Biochemist: The target is a YjfA family protein from Fictibacillus, and the stretch shown may be one domain of it. Target sequence: MRWSTGCSKDARTVRSVDIVCEETDLVRGEVYIRHSNKCHASWAQVYFGFPLEKGETGNAEIRQFDSHKIFMRLYDCASPGGNGKVSPGQLSCYSAMVNNPAGNYARAQGVWSKNGIYFWGFGNTSYY
The binder is a minibinder of 63 residues. Starting design: MIEKIVQYYFDLLEEATRKEVEKIYDGFLEVLFELAKEGNKEQFEKYLDEMHKRVMEKSEELN

The predicted pose of the binder on its target:
Amino acid sequence: MRWSTGCSKDARTVRSVDIVCEETDLVRGEVYIRHSNKCHASWAQVYFGFPLEKGETGNAEIRQFDSHKIFMRLYDCASPGGNGKVSPGQLSCYSAMVNNPAGNYARAQGVWSKNGIYFWGFGNTSYY
Amino acid sequence: MIEKIVQYYFDLLEEATRKEVEKIYDGFLEVLFELAKEGNKEQFEKYLDEMHKRVMEKSEELN
């Protein structure tokens, strides 16, 4: 496969929010919108400060909107083009790209969960 | 009962307009997360994965 369309070369983080555990208010990780001006594209990435433990799962989701902020589609780490949800022993995952040219919008959501006693958390970015 | 609640949201999504999809999905997530506090995590994740698949399919239909 051709190594990347070149989109990762000019990618930058344009939005970032903490993923906060609902039960404890503690930050578990962060979700980002990554954006390439060259490709007019955005995607979501989550990063957890230390590897997930047994029973934990993490995910990132990117949402695409038109110029009127009407929802168009979403992808998560498990969708084609992503690298899979975050499993125990891992720190991060990313979604496929959505188109996001000037005048359009994207938002990202990060999700974390822990088995046993159900703990969960999420972070939602503003529009980019 | 969780099964009926899940089916209600699946039915709403089936008839959704483009403007309604995100609201239905977010509403589903909110309810599912609250119910998951009392339920089996495996069942919760299975319904979440199914809803995500349906939203992706509906989005392809509407775009």
């Amino acid at each position: 496969m051709r190594w990347s369309t070149g989109c990762s070369k000019d990618a930058r983080t344009v939005r970032s929010v903490d993923i906060v555990c609902e039960e404890t208010d503690l930050v578990r990780g962060e979700v980002y919108i990554r954006h390439s001006n060259k490709c007019h594209a955005s995607w979501a990435q989550v990063y957890f400060g230390f590897p997930l433990e047994k029973g934990e799962t993490g995910n990132a989701e990117i949402r695409q909107f038109d110029s009127h902020k009407i929802f168009m589609r979403l992808y998560d780490c498990a969708s084609p083009g992503g690298n899979g949800k975050v499993s125990p022993g891992q720190l991060s995952c990313y979604s496929a790209m959505v188109n996001n040219p000037a005048g359009n919008y994207a938002r990202a959501q990060g999700v974390w969960s822990k088995n046993g006693i159900y703990f969960w958390g999420f972070g939602n970015t503003s529009y980019y | 009962m969780i099964e009926k609640i899940v089916q209600y949201y699946f039915d709403l999504l089936e008839e959704a307009t483009r403007k309604e999809v995100e609201k239905i999905y977010d509403g589903f997530l909110e309810v599912l997360f609250e119910l998951a506090k009392e339920g089996n995590k495996e069942q919760f994740e299975k319904y979440l994965d199914e809803m995500h698949k349906r939203v992706m399919e509906k989005s392809e239909e509407l775009n």
How does that starting design sit on the target?

Structural biologist: Helices 2 and 3 do the work, lying over a face built mostly from target strands. On helix 2, binder Glu22 forms salt bridges with target Arg63 and Arg107 and also contacts Phe65 and Phe71. Binder Asp26 pairs with Arg63 too, and Tyr25 hydrogen-bonds to target Glu61. Further along, Phe33 and Lys37 rest against target Trp120. On helix 3, binder Asp49 pairs with target Lys85, Glu60 pairs with Arg73, and His52, Val55 and Met56 line the area around Leu74. At the chain's end, Asn63 hydrogen-bonds to the backbone of target Met72. Keep in mind that all of this is computed: a structure prediction model supplies the poses, and its interface score, not a laboratory assay, decides how each mutant fares.

Biochemist: Take Glu22Leu + Lys37Arg. Does this mutant bind the target more tightly than the template does?

Structural biologist: No, it is predicted to bind less tightly. Leu22 still touches target Arg63, Phe65 and Phe71, but both salt bridges are gone. Arg37 leaves Trp120 and pairs with target Glu23 instead, while binder Tyr25 loses its packing against Glu61 and Arg63. The likely problem is an uncharged side chain facing two arginines, though the swaps came together. The template stays as it was.

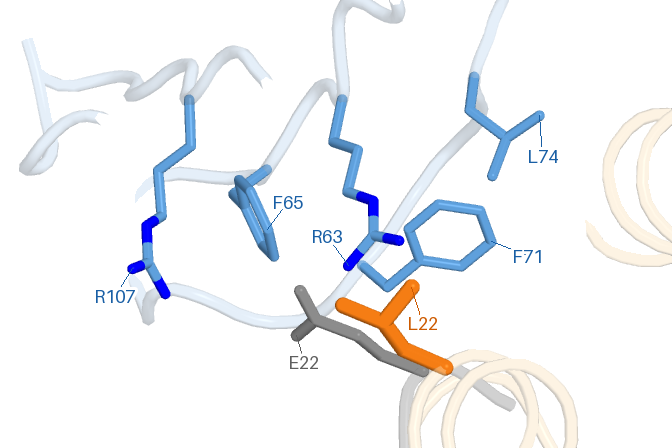
Close-up of Glu22Leu, with the old side chain in gray, the new one in orange and target residues Arg63, Phe65, Phe71, Leu74 and Arg107 in blue. The close-ups each come from a single predicted structure, whose polar contacts are dashed; a bond that most other predictions lack is treated as absent in the text.

Biochemist: Next, Arg18Tyr + Lys41Glu. One is on helix 2, the other on helix 3. Does the pair favour binding or disfavour it?

Structural biologist: It disfavours it strongly, by the prediction. In the template, Arg18 lies against target Ile70 and Lys41 against Asn115. For the mutant, the model finds no placement it trusts, so there are no new contacts to read. Both swaps remove a positive charge, and Lys41Glu puts a negative one in its place. That may matter, but the contacts can't say which swap does the harm. The template is unchanged.

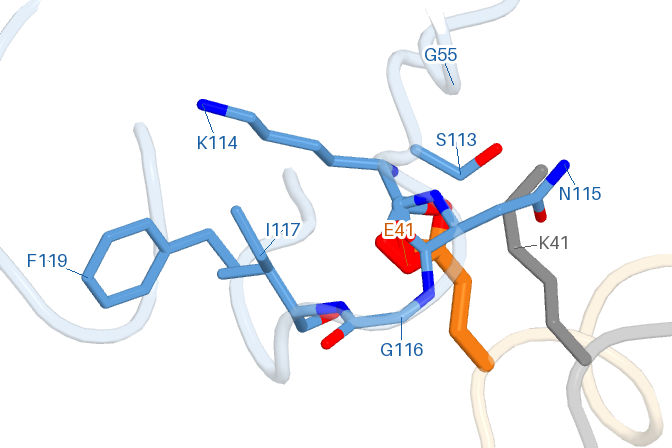
Close-up of Lys41Glu, with target residues Gly55, Ser113, Lys114, Asn115, Gly116, Ile117 and Phe119.

Biochemist: What about Asp26Gln + Asn63Phe? Could you give me your best estimate of whether it strengthens, weakens or preserves binding?

Structural biologist: It weakens it by a wide margin, by this estimate. Asp26 had a salt bridge with target Arg63, and Asn63 had its hydrogen bond to the Met72 backbone. The mutant's predicted pose is too uncertain to show what replaces them. Gln is polar but carries no charge to offer Arg63, and Phe can't make a side-chain hydrogen bond as Asn does. Either loss could contribute. We keep the same template.

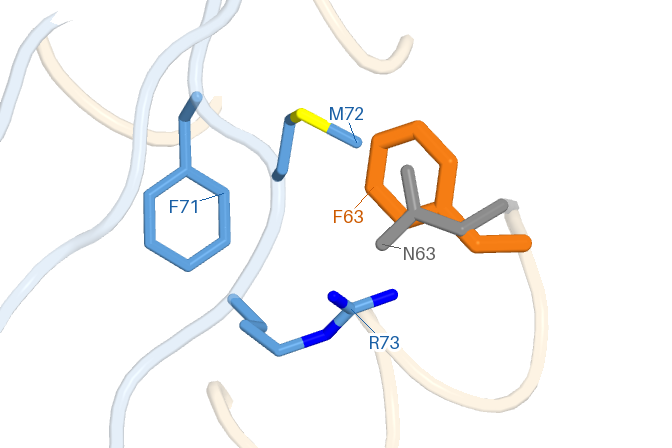
Close-up of Asn63Phe, with target residues Phe71, Met72 and Arg73.

Biochemist: Now two swaps on helix 3, His52Leu + Glu60Asp. Would you expect them to destabilise the complex?

Structural biologist: No, the complex is likely stabilised, according to the model. His52 touched target Leu74 and Asp76; Leu52 keeps Leu74 and drops Asp76. Asp60, one carbon shorter than Glu, only grazes Arg73, so that salt bridge goes. Elsewhere, binder Phe33 now reaches target Phe122 and Met56 reaches Leu74. A nonpolar Leu probably suits Leu74, but the gain belongs to the pair. Both swaps are carried forward in the new template.

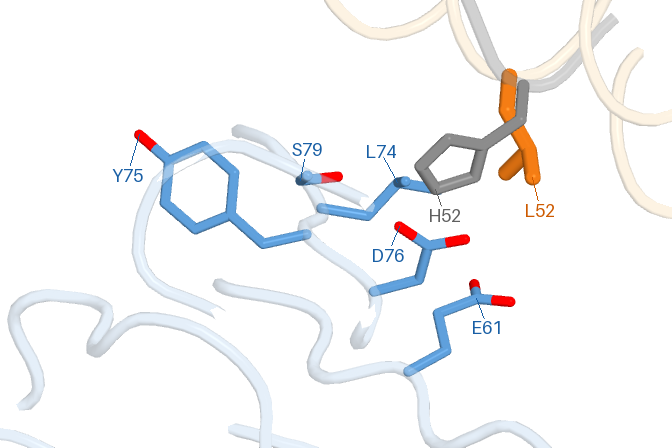
Close-up of His52Leu, with target residues Glu61, Leu74, Tyr75, Asp76 and Ser79.

Biochemist: On that template, try Glu22Ser + Asp26Val. Does the mutant bind more tightly?

Structural biologist: No, far less tightly, the model predicts. These two helix 2 acids both pair with target Arg63, and Glu22 also rests on Phe65 and Phe71. The mutant has no reliable predicted pose, so its own contacts are unknown. What is certain is that two negative charges disappear next to a basic residue, which plausibly accounts for much of the loss. The template holds.

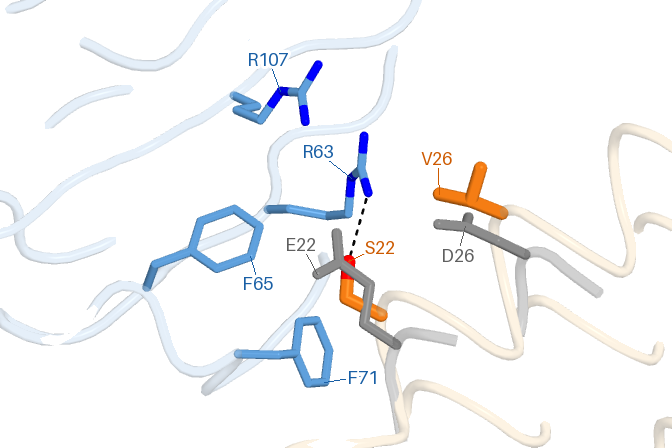
Close-up of Glu22Ser and Asp26Val, with target residues Arg63, Phe65, Phe71 and Arg107.

Biochemist: Asp26Ile + Leu52Trp, then. Does it favour binding or disfavour it?

Structural biologist: It disfavours it heavily, as predicted. Asp26 again gives up its salt bridge with target Arg63. At position 52, Leu sat against target Leu74, and Trp is much larger. The model can't place this mutant with confidence, so I can't tell whether the lost charge or the added bulk matters more. The template remains the one with Leu52 and Asp60.

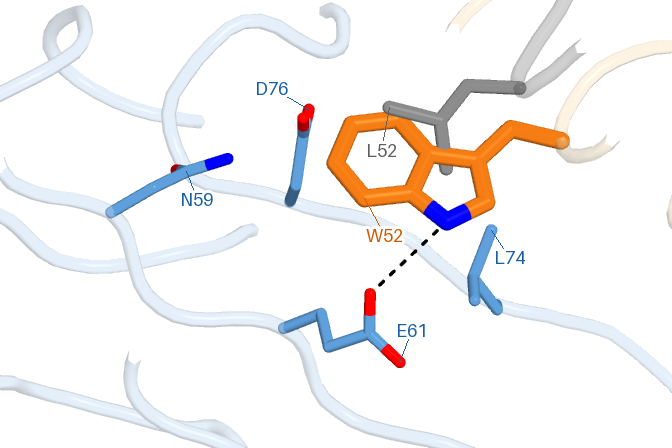
Close-up of Leu52Trp, with target residues Asn59, Glu61, Leu74 and Asp76.

Biochemist: Staying on helix 2, Lys19Ile + Ala36Glu. Does it strengthen, weaken or preserve binding, in your best estimate?

Structural biologist: It weakens it, by this estimate, even though the contacts look richer. Ile19 still meets target Ile70. Glu36 keeps Ala36's contact with Ile117, adds Tyr118 and hydrogen-bonds to the backbone of Tyr118 and Phe119. Binder Leu29 and Phe33 also gain Phe119, and Leu48 gains Tyr118. The only listed loss is Val55 against Leu74. These contacts don't explain the result, and they warn against simply counting them. The template is kept.

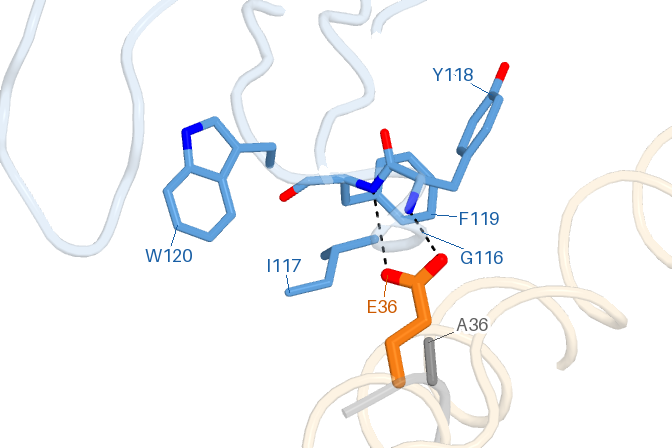
Close-up of Ala36Glu, with target residues Gly116, Ile117, Tyr118, Phe119 and Trp120.

Biochemist: Consider Glu22Ile + Met56Ile. Would you expect that to destabilise the complex?

Structural biologist: Yes, the complex is likely destabilised. Ile22 touches target Arg63 and Phe71 but has no salt bridge and loses Phe65. Ile56 still meets Leu74, as Met56 did. Around them, binder Arg18 trades Ile70 for Met72 and a hydrogen bond to the Phe71 backbone, Ser59 picks up Phe71, and Val55 lets go of both Phe71 and Leu74. The missing charge at position 22 is the likeliest culprit, though Met56Ile isn't cleared. No change to the template.

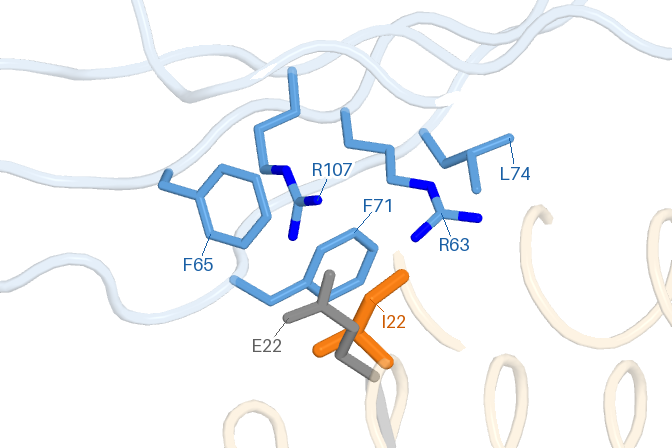
Close-up of Glu22Ile, with target residues Arg63, Phe65, Phe71, Leu74 and Arg107.

Biochemist: A gentler pair: Val21Ile + Asp26Asn. Is this mutant a tighter binder than the template?

Structural biologist: No, the prediction has it binding less tightly. Ile21 stays against target Phe71, just as Val21 did. Asn26 still reaches Arg63, but through a hydrogen bond in place of a salt bridge. Asn is close to Asp in size and lacks its charge, so the charge itself probably counts here. The template carries on unaltered.

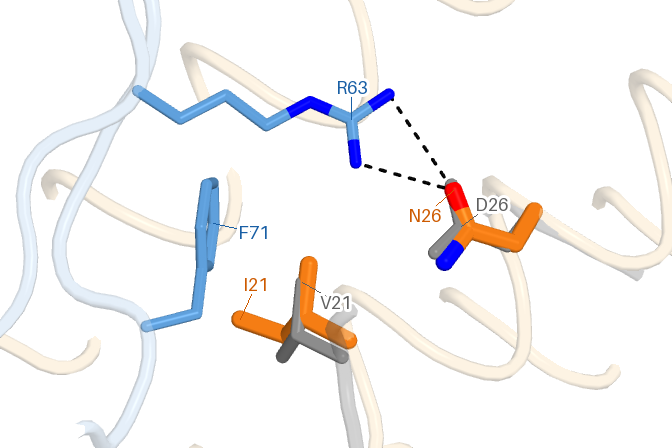
Close-up of Val21Ile and Asp26Asn, with target residues Arg63 and Phe71.

Biochemist: And Lys19Val + Phe33Ile, both on helix 2? Do they favour binding or disfavour it?

Structural biologist: Neither, it seems; predicted binding is about the same. Val19 keeps the contact with target Ile70, and Ile33 keeps both Trp120 and Phe122. One nonpolar side chain replaces another at position 33, which fits the lack of change. It also suggests that an aromatic ring isn't essential there. With nothing gained, the template keeps Lys19 and Phe33.

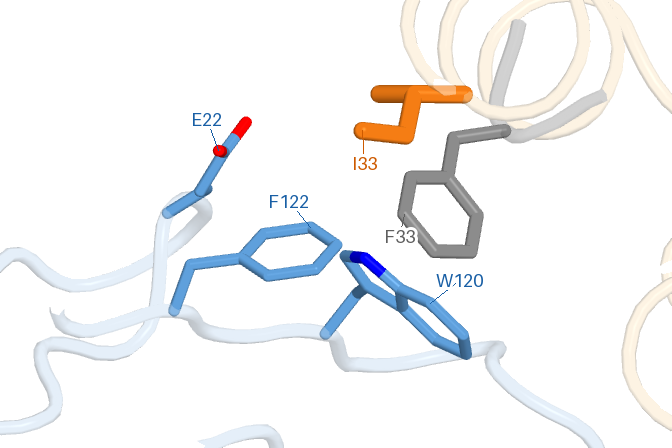
Close-up of Phe33Ile, with target residues Glu22, Trp120 and Phe122.

Biochemist: Let's return to an earlier position with Glu22Tyr + Asn63Val. What is your best estimate of the effect on binding?

Structural biologist: It weakens it severely, by this estimate. The template's Glu22 holds target Arg63 by a salt bridge and leans on Phe65 and Phe71, while Asn63 hydrogen-bonds to the Met72 backbone. No dependable pose comes out for the mutant. Tyr has a polar group but no negative charge for Arg63, and Val has no polar group at all. The two losses can't be separated here. The template survives.

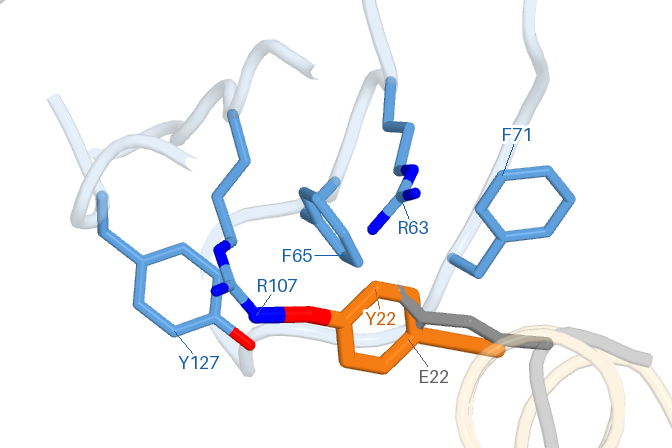
Close-up of Glu22Tyr, with target residues Arg63, Phe65, Phe71, Arg107 and Tyr127.

Biochemist: Phe33Lys + Ala36Gly puts a charge where Phe sat. Would you expect it to destabilise the complex?

Structural biologist: No, the complex is likely stabilised. Lys33 keeps the contacts with target Trp120 and Phe122 and adds a salt bridge with target Glu22, which is not to be confused with the binder's own Glu22. Gly36 has almost no contact with Ile117, where Ala36 had packed. The new charge pairing is a reasonable source of the gain, though Ala36Gly wasn't tested alone. The template now carries Lys33 and Gly36 as well.

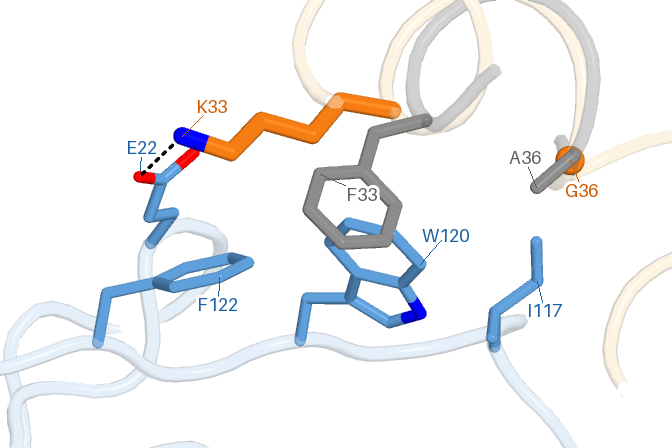
Close-up of Phe33Lys and Ala36Gly, with target residues Glu22, Ile117, Trp120 and Phe122.

Biochemist: On the updated template, Glu22Trp + Glu45Gln. Does the mutant bind more tightly?

Structural biologist: No, much less tightly, by the model's reckoning. Binder Glu22 is again paired with both Arg63 and Arg107 in this template, whereas Glu45 only brushes target Gly116 and Ile117. The mutant's pose can't be trusted, so its contacts stay unread. Trp brings bulk and no charge to a spot beside two arginines, which is the more obvious liability. The template doesn't move.

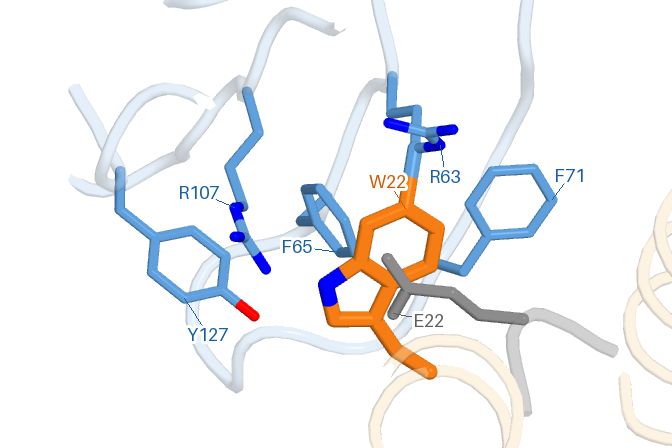
Close-up of Glu22Trp, with target residues Arg63, Phe65, Phe71, Arg107 and Tyr127.

Biochemist: Lys37Leu + Asn63Met. Favourable or unfavourable for binding?

Structural biologist: Strongly unfavourable, as predicted. Lys37 lies against target Glu23, and Asn63 holds the Met72 backbone through its side chain. Again the model commits to no pose. Leu gives up a positive charge near an acidic residue, and Met gives up the hydrogen-bonding group of Asn. Either could hurt, and this pair doesn't separate them. We stay with the current template.

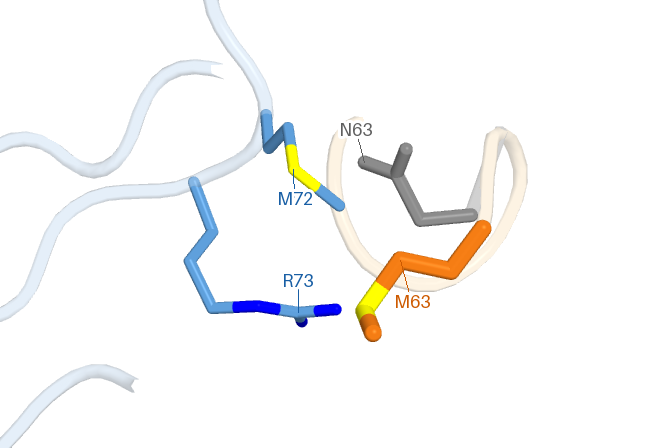
Close-up of Asn63Met, laid onto the earlier design's pose, with target residues Met72 and Arg73.

Biochemist: Two helix 3 positions now, Phe44Ser + Met56Lys. Does binding strengthen, weaken or hold?

Structural biologist: It strengthens, by this estimate. Ser44 still touches target Ile117, despite being far smaller than Phe. Met56 had lain against Leu74, Tyr75 and Ser79; Lys56 instead forms a salt bridge with Asp76 and a hydrogen bond to Ser79. Binder Glu45 gains a hydrogen bond to Thr57, and Val55 loses Phe71. A positive charge opposite Asp76 probably helps, but Phe44Ser may share the credit. Both swaps join the template.

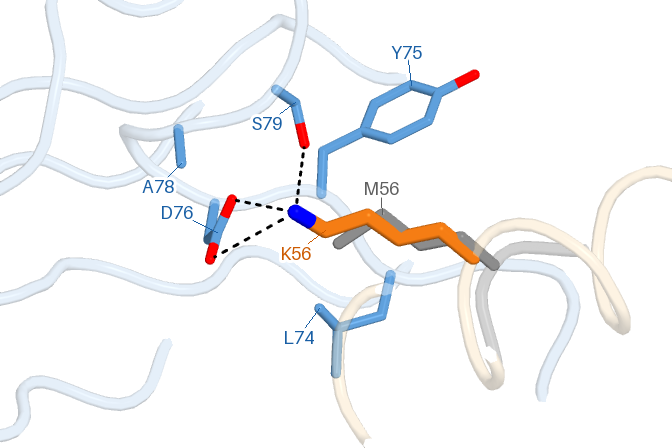
Close-up of Met56Lys, with target residues Leu74, Tyr75, Asp76, Ala78 and Ser79.

Biochemist: With those in place, how about Arg18Leu + Leu48Thr? Would it destabilise the complex?

Structural biologist: Yes, the complex is likely destabilised, and badly. In this template Arg18 has a salt bridge with target Asp66, a hydrogen bond to the Phe71 backbone and contact with Ile70. Leu18 has only Phe71 and Met72 to lean on. Thr48, like Leu48, hardly meets Trp120, and Asn63 loses its packing against Met72. Losing Arg18's charge is the likely main cause. The template keeps Arg18 and Leu48.

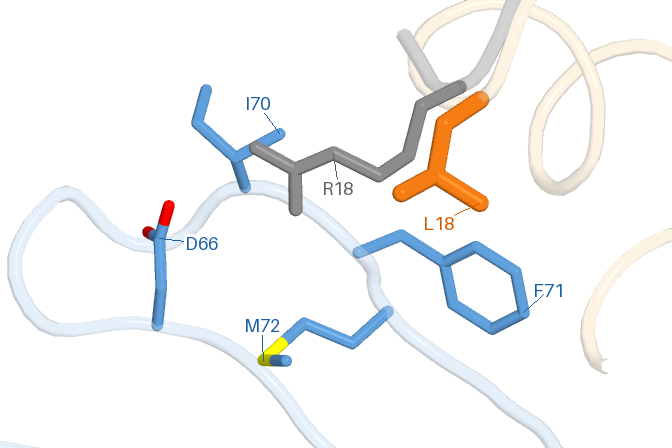
Close-up of Arg18Leu, with target residues Asp66, Ile70, Phe71 and Met72.

Biochemist: Leu48Thr + Asp49Glu keeps the acid at 49. Does that bind more tightly than the template?

Structural biologist: No, less tightly, according to the prediction. Glu49 preserves the salt bridge with target Lys85, and Thr48 moves onto Tyr118. Binder Lys37 even gains a salt bridge with target Glu22, while Lys33 loses Phe122. That is a mixed ledger, and it doesn't clearly explain the drop. The template stands.

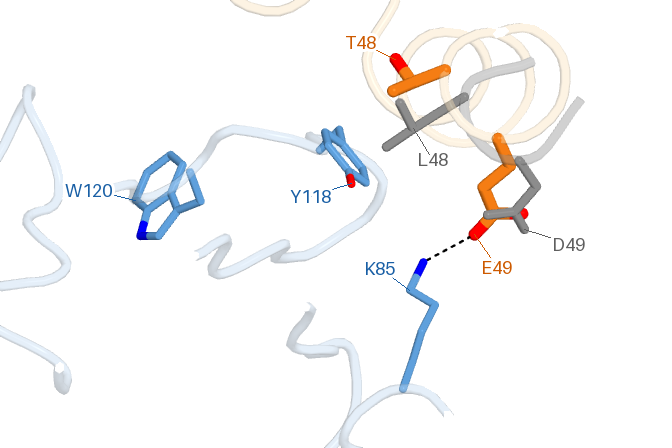
Close-up of Asp49Glu and Leu48Thr, with target residues Lys85, Tyr118 and Trp120.

Biochemist: And Glu45Gln + Leu48Thr: does it favour binding or disfavour it?

Structural biologist: It disfavours it, by the prediction. Gln45 swaps the hydrogen bond to target Thr57 for one to Ser113, and Thr48 has little to do with Trp120. Lys56 gains Leu74 but loses its hydrogen bond to Ser79, and Ser59 gains Phe71. The hydrogen bonds lost may matter, but the contacts don't settle it. The template is retained.

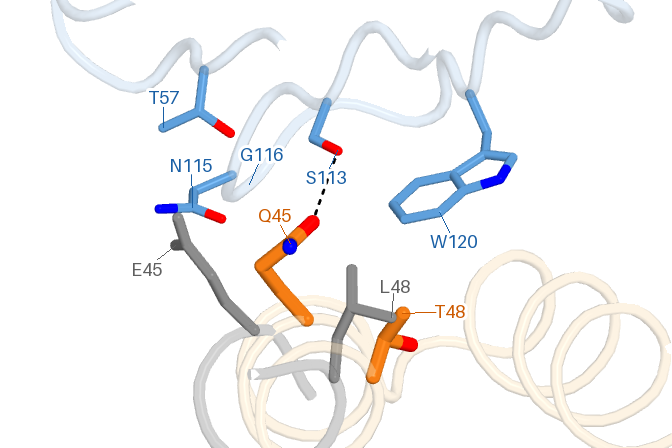
Close-up of Glu45Gln and Leu48Thr, with target residues Thr57, Ser113, Asn115, Gly116 and Trp120.

Biochemist: So which design comes out on top overall?

Structural biologist: The template carrying His52Leu, Glu60Asp, Phe33Lys, Ala36Gly, Phe44Ser and Met56Lys. It is predicted to bind far better than the starting design, and the model is confident of its interface. Final design: MIEKIVQYYFDLLEEATRKEVEKIYDGFLEVLKELGKEGNKEQSEKYLDEMLKRVKEKSDELN

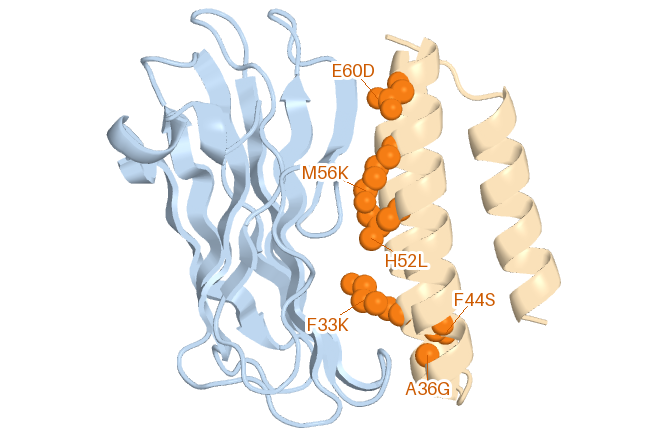
The whole final complex, with the target in pale blue, the binder in pale orange and the side chains that differ from the start as orange spheres.

Biochemist: What does this target want from a binder, then?

Structural biologist: The predictions favor charges matched to the target's own. Keep acids at binder positions 22 and 26, facing Arg63 and, for Glu22, Arg107. Leu, Ser, Ile, Tyr and Trp at 22 all appear in weakened mutants, as do Gln, Val, Ile and Asn at 26. Keep Arg18 near Asp66; both replacements, Tyr and Leu, accompany large losses. Lys33 and Lys56 look well matched to target Glu22 and Asp76.

At the chain's end, keep Asn63 for the Met72 backbone: Phe, Val and Met all come with large losses. Against Leu74, position 52 seems to suit a mid-sized nonpolar side chain such as Leu, and Trp is a risk.

Biochemist: How firm is all that?

Structural biologist: Every mutant paired two swaps, so the repeated patterns at 18, 22, 26 and 63 deserve more trust than any single result. Leu48Thr sits in three weakened mutants and Glu45Gln in two, always with company, so leaving both positions alone is prudent, not proven. The same goes for Lys37, Lys41 and Asp49. Position 19 looks more forgiving, since Val there came with no change. Above all, avoid putting uncharged side chains where the target offers a charge, and don't assume extra contacts mean tighter predicted binding: Ala36Glu came with several, in a mutant that still fell behind.